Q: The target is haloacid dehalogenase from Corynebacterium: MNRAFMQQSEVCRRTEAVLFDFNGTLSDDETILERSYAQALENAELAPLGPGEYAACLGKSEPEIARDILTPRHATDRYTEFLAAVGAAYAQLSWRAGCIDKQTVEFVRSLKGQGYPLGIVTGTLRQMIMPAVRDNGLEDHLDVIVTIEDVAHGKPAPDGYLQAAAVLGVEPGAVLAFEDSRAGVESARSAGMSVVGIGPNTGESSALVARFPDMRSAAASLMRVLRK

The starting nanobody, numbered sequentially, is: QVQLQESGGGLVQAGGSLRLSCATSTHISSFKAMAWFRQAPGKEREFVAVLYVRTGAADYANSVKNRFTISRDNAKNTVYLQMNSLKPEDTAVYYCAATSGLGVGPLPEYYDNWGQGTQVTVSS

Computed backbone of the complex, before any changes:
Amino acid sequence: MNRAFMQQSEVCRRTEAVLFDFNGTLSDDETILERSYAQALENAELAPLGPGEYAACLGKSEPEIARDILTPRHATDRYTEFLAAVGAAYAQLSWRAGCIDKQTVEFVRSLKGQGYPLGIVTGTLRQMIMPAVRDNGLEDHLDVIVTIEDVAHGKPAPDGYLQAAAVLGVEPGAVLAFEDSRAGVESARSAGMSVVGIGPNTGESSALVARFPDMRSAAASLMRVLRK
Amino acid sequence: QVQLQESGGGLVQAGGSLRLSCATSTHISSFKAMAWFRQAPGKEREFVAVLYVRTGAADYANSVKNRFTISRDNAKNTVYLQMNSLKPEDTAVYYCAATSGLGVGPLPEYYDNWGQGTQVTVSS
């Protein structure tokens, strides 16, 4: 039995709540987010994304990305309408693409059924994620959603994870967080939480209690050992 | 059906103190968060403080941090706002709010239960 499996088992036994990042974690939407910005630019009759332009924004919050995209186009006065258009495009495109697969929804539902308090902590706006959360049937299984508007400091600061733990009434050390990015891992770790990494972009494995290529794989592995 | 009733407002000189109360018609434990907001004439409703019911932890707006304290008495179904070192810019109608929804942060849209407000006036 390898060291990662042993760490995973100990963490699962002490876990009292579970928190999920959204983009890249619950929602496999890397290309869908880029397409959403591209569509919003086209609809606004602004210059399309240049080579590498969106890739240079990875890891930033959605408000930061929108400003970075609008600034060189001299269109920051259209920020609110642009972000609304991105959100609308995201909701439609992510639904059509099945960005939140059924196994991920079943995992969340199963954890709720076992009595785990559950939440989302995200660097994006509520208006962008709520249609996807609602339309995929996740809303009724969650106990708190913390979005970028709710905190003074976004990831990598621990503010969102600490707020979610306070709402759920659990000690941060008893929280298992799922994250796909270095900034998100740093955020949850700074809050005192154990972190499962999703995908290749979470940084060093020593910061994680486990790593999986996607949420489907994490669900398949963790369903049997996460028990309340 | 849930009723929130604020009390304790009034006129006070700058540097003074007041304690606001918010009595609820149901157990405080039925909510995830209870909060205070304020509104000065001609301005938007502004976040003041929130109490996360399960832990008793609190967050504050920067403008009131270290001067105001939110607290509760579960037996009386009452949330308090202790306001110290009051300034003329604290003059506003203060509203108590509560939510059981998924959002519990500083945005008024998260709160589905509101009191009618109590006036606080700070004279210089």

A: All structures and outcomes here are computed predictions, not measurements.

Q: The first candidate puts leucine in place of the binder's Gly101 and lysine in place of Leu102, both in CDR3. Gly101 grazes target Asp143, while Leu102 rests against target Leu142 through Ile145, with a backbone hydrogen bond to Ile145. Which way, if any, does predicted binding move?

A: Sharply downward, with no reliable pose. Burying lysine's charge in a largely hydrophobic patch is a plausible cause, though either substitution could be responsible.

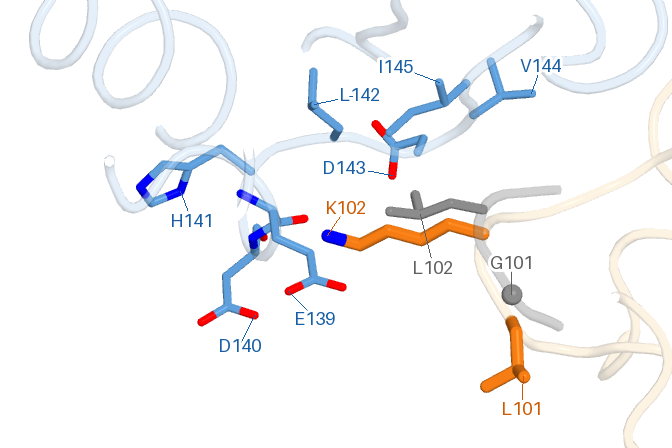
Leucine at 101 and lysine at 102 are shown near target Leu142 through Ile145, with old side chains gray, new ones orange and target residues blue. Throughout, dashed lines are the polar contacts of just the one model drawn; the discussion ignores those that don't recur across predictions.

Q: Take valine in place of Leu102 and lysine in place of CDR3's Gly105, which brushes target Asp150 and Gln163. Does that hurt modelled binding?

A: Yes, severely, and the nanobody cannot be placed with confidence. Valine may be too short for leucine's patch, or lysine may crowd the loop.

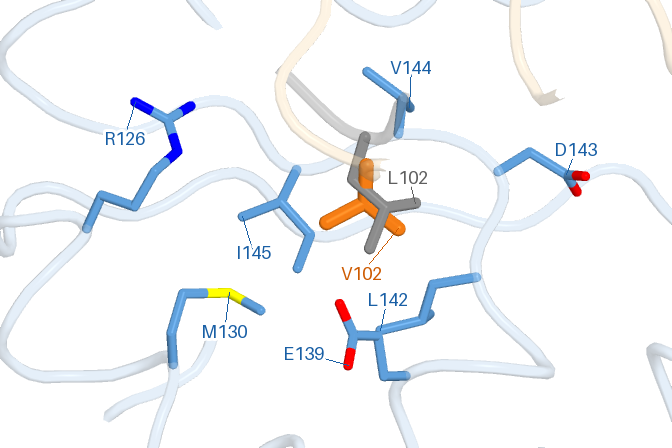
Valine replaces Leu102 near target Leu142, Val144 and Ile145.

Q: What about isoleucine in place of Leu102 and leucine in place of CDR3's Tyr110, which lies against and hydrogen-bonds to target Arg126 and Asp150? Improvement or liability?

A: A large predicted liability, leaving no dependable pose. Isoleucine keeps the hydrophobicity but branches nearer the backbone, so shape may matter at 102. Leucine at 110 also cannot supply tyrosine's polar interactions.

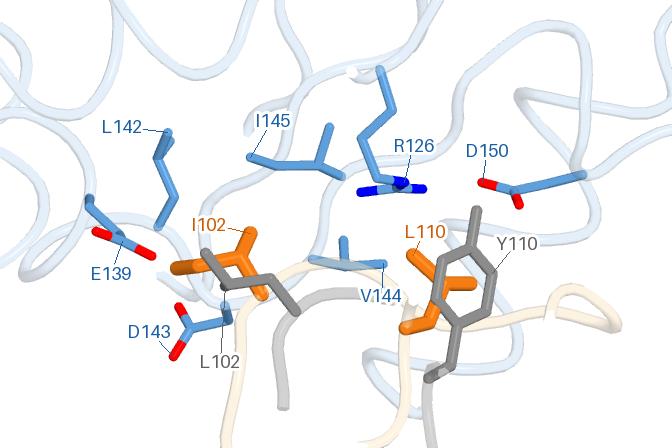
Isoleucine at 102 and leucine at 110 appear with target Arg126, Ile145 and Asp150.

Q: In CDR2, Arg54 skims target Val167, Leu168 and Gly169; in CDR3, Leu107 leans on target Glu149. Does histidine in place of Arg54, with serine in place of Leu107, disrupt association?

A: Yes, predicted association weakens. His54 remains at the fringe, and Ser107 has no consistent contact with the target. Losing the bulk against Glu149 seems the likelier cause.

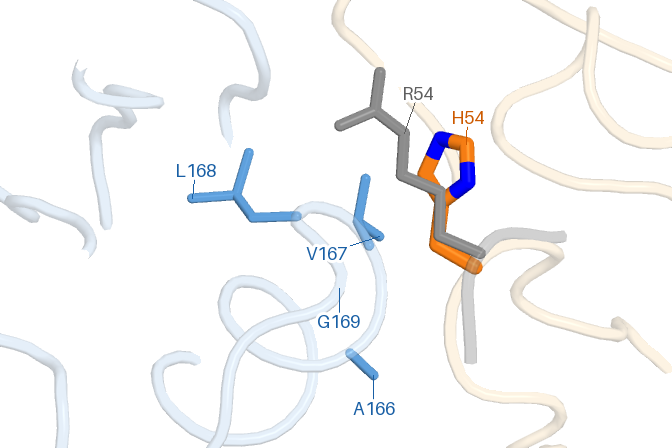
Histidine replaces Arg54 beside target Ala166 through Gly169.

Q: Now phenylalanine goes in place of both Leu107 and CDR3's Gly103, which hardly reaches target Arg126 and Ile145. Which is predicted to bind more strongly, this candidate or the starting design?

A: The candidate, which becomes the current lead. Phe103 settles against target Arg126, Met130 and Ile145, and Phe107 keeps the Glu149 contact. Binder Val104 gains a backbone hydrogen bond to target Gln163, and binder Glu109 a salt bridge to Arg126, while binder Pro106 leaves target Asp150. The ring at 103 probably fills space that glycine leaves empty, though both substitutions may contribute.

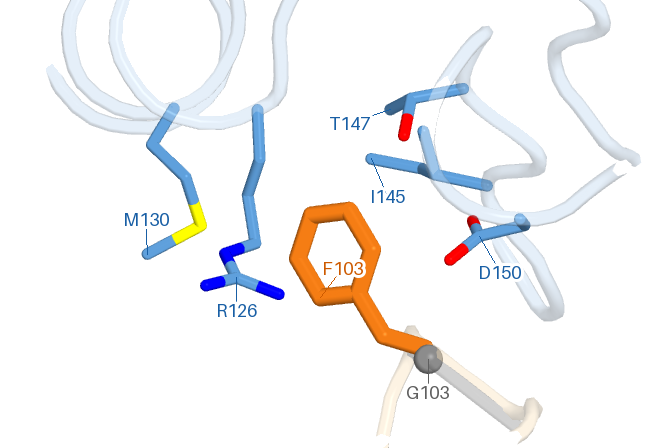
Phenylalanine replaces Gly103 near target Arg126, Met130 and Ile145.

Q: The current lead's Gly105 grazes target Gln163, and its Phe107 meets target Glu149. With tyrosine in place of Gly105 and serine in place of Phe107, is expected binding better or worse?

A: Far worse, without a trustworthy pose. The loop may need glycine's small size or flexibility, and serine again removes bulk at 107.

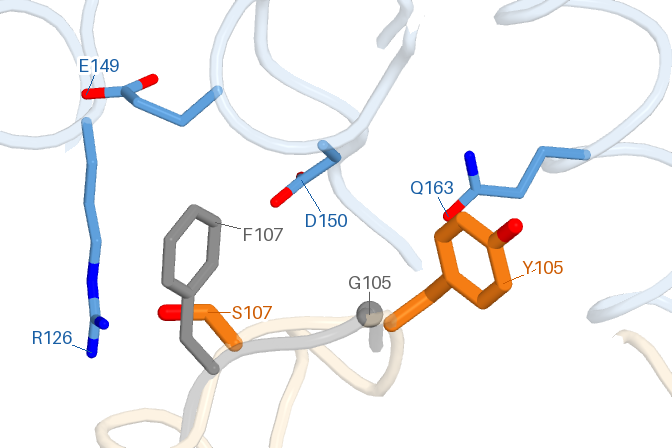
Tyrosine at 105 and serine at 107 appear with target Glu149, Asp150 and Gln163.

Q: Consider leucine in place of Arg54, now resting on target Gly169, and threonine in place of Gly105. In what direction does that move modelled binding?

A: Steeply downward, and no convincing pose emerges. Even a modest side chain at 105 may distort the loop, although leucine at 54 could share the blame.

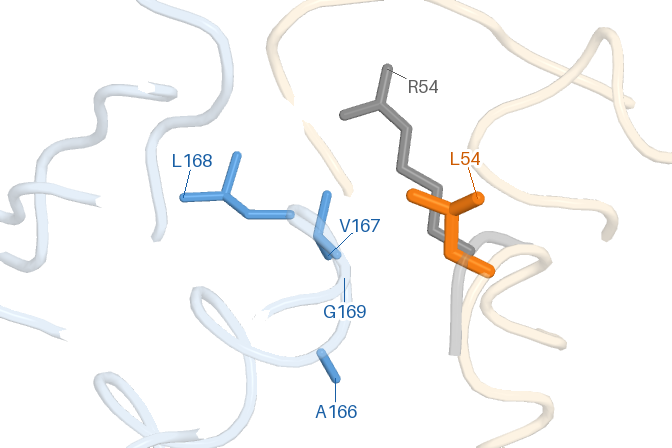
Leucine replaces Arg54 near target Ala166 through Gly169.

Q: Suppose lysine goes in place of Arg54, and isoleucine in place of CDR2's Ala57, which just reaches target Ala166. Does that hurt?

A: No, it is predicted to help binding, and both substitutions join the current lead. Lys54 keeps the contact with target Gly169, while Ile57 sits against Ala166. The larger hydrophobic side chain plausibly closes a gap beside that helix, while lysine preserves the positive charge.

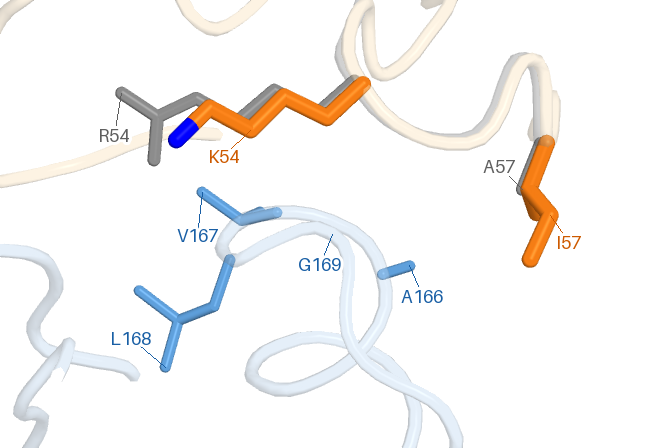
Lysine at 54 and isoleucine at 57 are shown with target Ala166 through Gly169.

Q: Next come serine in place of CDR2's Thr55, histidine in place of Phe103 and aspartate in place of Tyr110. Thr55 touches target Ala166 and Gly169, hydrogen-bonding to the former's backbone. Phe103 contacts target Arg126, Met130, Ile145 and Thr147. Tyr110 lies against Arg126 and hydrogen-bonds to target Asp150. Is the combination a gain or a liability?

A: A predicted gain, and all three carry forward. Ser55 keeps the hydrogen bond. His103 still contacts Arg126, Met130 and Ile145, adding a hydrogen bond to Ile145's backbone. Asp110 forms a salt bridge with Arg126 as binder Glu109 loses its own, but sits near the like-charged Asp150.

Elsewhere, binder Lys54 shifts from target Gly169 to Leu168, and binder Leu102 and Phe107 pick up target Glu139 and Arg126, respectively. The new polar pairings may outweigh the repulsion, but no single substitution can be credited.

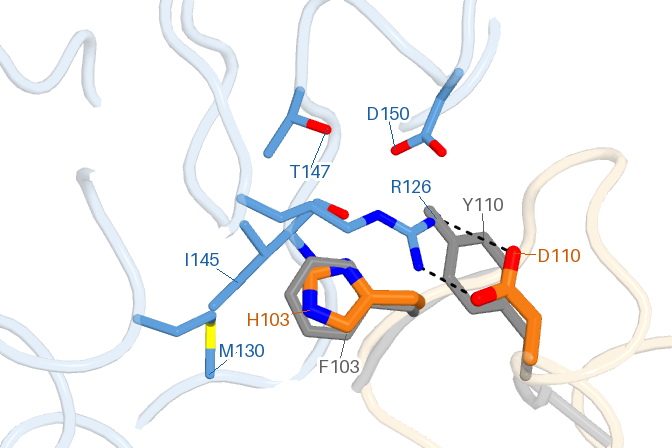
Histidine at 103 and aspartate at 110 appear with target Arg126, Ile145 and Asp150.

Q: Put phenylalanine back in place of His103 and tyrosine in place of Asp110, plus threonine in place of Val104, which touches target Val167 and bonds through its backbone to target Gln163. Is association disrupted?

A: No, predicted association is about the same, so the current lead stays. Phe103 covers the same patch without histidine's hydrogen bond, and Tyr110 trades the salt bridge for its earlier contacts. Thr104 retains Val167 but loses the bond to Gln163. The site appears to accept either set of interactions, though opposing effects could be cancelling.

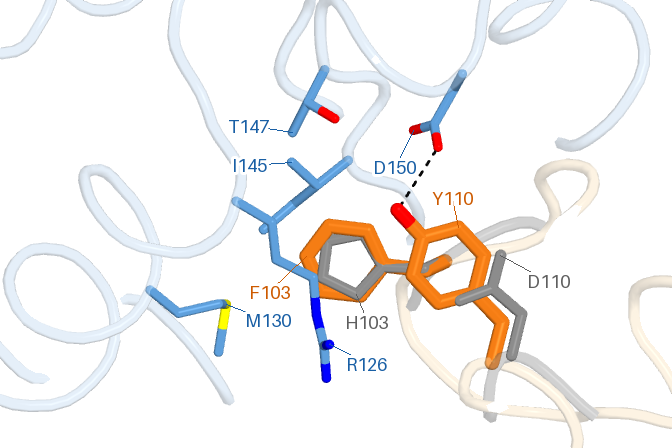
Phenylalanine at 103 and tyrosine at 110 appear with target Arg126, Met130, Ile145 and Asp150.

Q: CDR2's Tyr52 lies across target Gln163, Ala166 and Val167. Would leucine in place of Tyr52, with serine in place of the salt-bridging Asp110, be expected to bind better or worse than the current lead?

A: Much worse. Leu52 loses Gln163, and Ser110 offers target Arg126 only a hydrogen bond. Binder Ile57, Leu102 and Phe107 also lose target Ala166, Glu139 and Arg126, respectively. Reduced coverage of the helix and the missing charge pair may both matter.

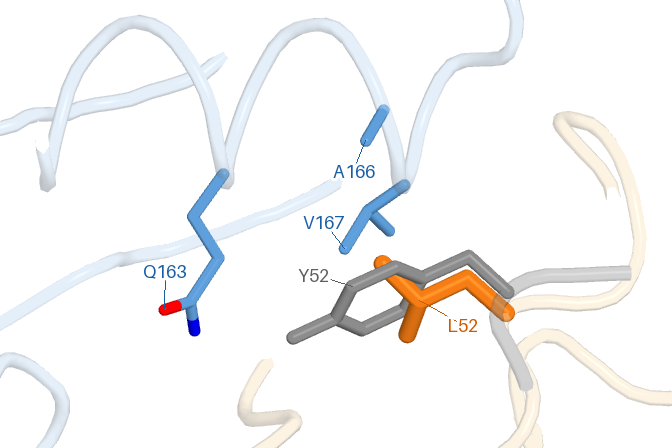
Leucine replaces Tyr52 beside target Gln163, Ala166 and Val167.

Q: Another candidate has aspartate in place of His103, the hydrogen-bond partner of target Ile145, and histidine in place of Gly105, which brushes target Arg126, Asp150 and Gln163. How does it rank against the current lead?

A: The current lead is predicted to bind far more strongly, and the candidate has no credible pose. A carboxylate may suit target Met130 and Ile145 poorly, despite nearby Arg126, and the loop again loses its glycine.

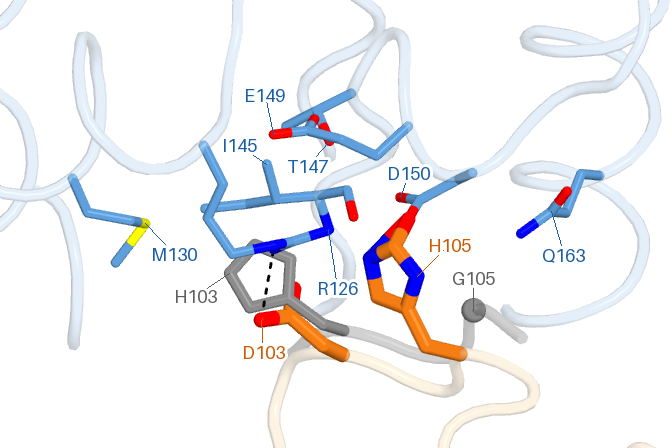
Aspartate at 103 and histidine at 105 are shown with target Arg126, Met130, Ile145 and Gln163.

Q: What of glutamine in place of Tyr52, tryptophan in place of Phe107 and alanine in place of Asp110? On the target, Tyr52 spans the helix, Phe107 touches Arg126 and Glu149, and Asp110 pairs with Arg126. Where does computed binding go?

A: Far down. Gln52 loses target Gln163, Ala110 makes no lasting contact, and binder Lys32 and Leu102 lose target Val167 and Glu139, respectively. Trp107 leaves Arg126 but hydrogen-bonds to Glu149's backbone, apparently too little compensation.

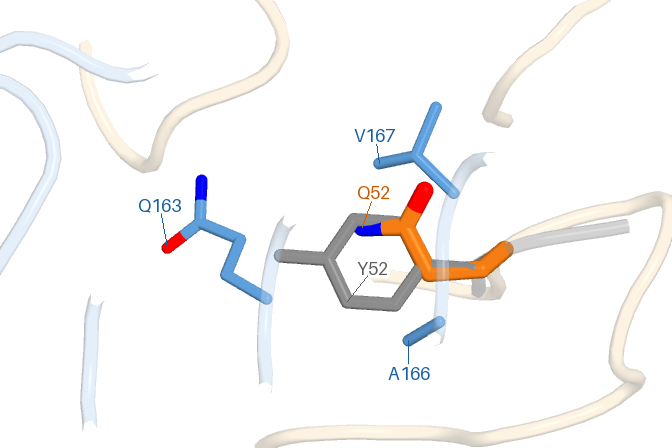
Glutamine replaces Tyr52 near target Gln163, Ala166 and Val167.

Q: Take histidine in place of Tyr52 on that helix, tyrosine in place of Gly101 beside target Asp143, and aspartate in place of Gly105 beside target Asp150. Does predicted binding suffer?

A: Yes, greatly, and the pose is too uncertain for contacts to explain why. Asp105 could repel Asp150, and replacing either glycine could strain CDR3.

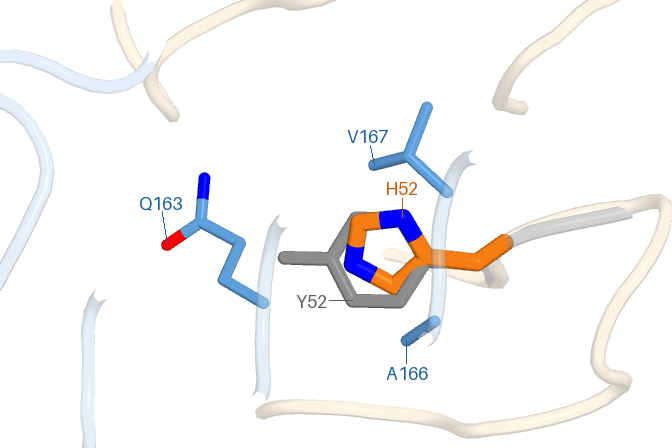
Histidine in place of Tyr52 is shown with target Gln163, Ala166 and Val167.

Q: Which design comes out best overall?

A: The one carrying Lys54, Ser55, Ile57, His103, Phe107 and Asp110. It has a confidently modelled interface and is predicted to bind far better than the start: QVQLQESGGGLVQAGGSLRLSCATSTHISSFKAMAWFRQAPGKEREFVAVLYVKSGIADYANSVKNRFTISRDNAKNTVYLQMNSLKPEDTAVYYCAATSGLHVGPFPEDYDNWGQGTQVTVSS

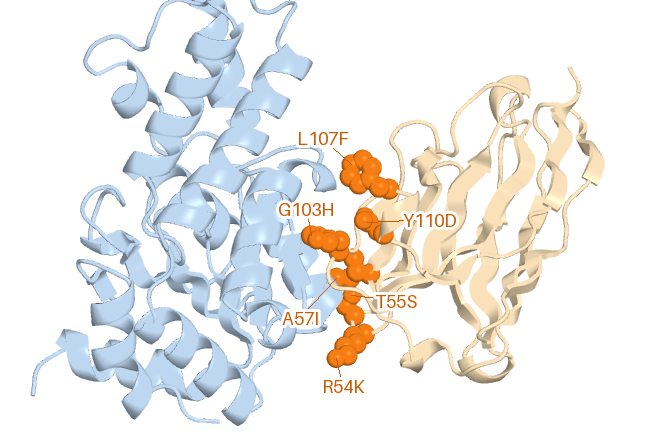
The whole complex shows the target in pale blue and the binder in pale orange, with side chains that differ from the start as orange spheres.

Q: What does this target want from a binder?

A: The predictions favor CDR3 pairing with the target strand at Ile145, using leucine at 102 and a ring, histidine or phenylalanine, at 103. They also favor a bulky hydrophobic residue at 107 against target Glu149, and aspartate or tyrosine at 110 to engage target Arg126. In CDR1, Lys32 hydrogen-bonds to the backbone of target Asp143.

Around the target's Ala166 helix, they favor tyrosine at 52, lysine at 54, a small hydroxyl side chain at 55 and isoleucine at 57.

They disfavor replacing binder Tyr52, Leu102 or Gly105, adding bulk at 101, shrinking 107 to serine, or putting leucine, serine or alanine at 110. Because every candidate combines substitutions, each of these preferences remains an inference.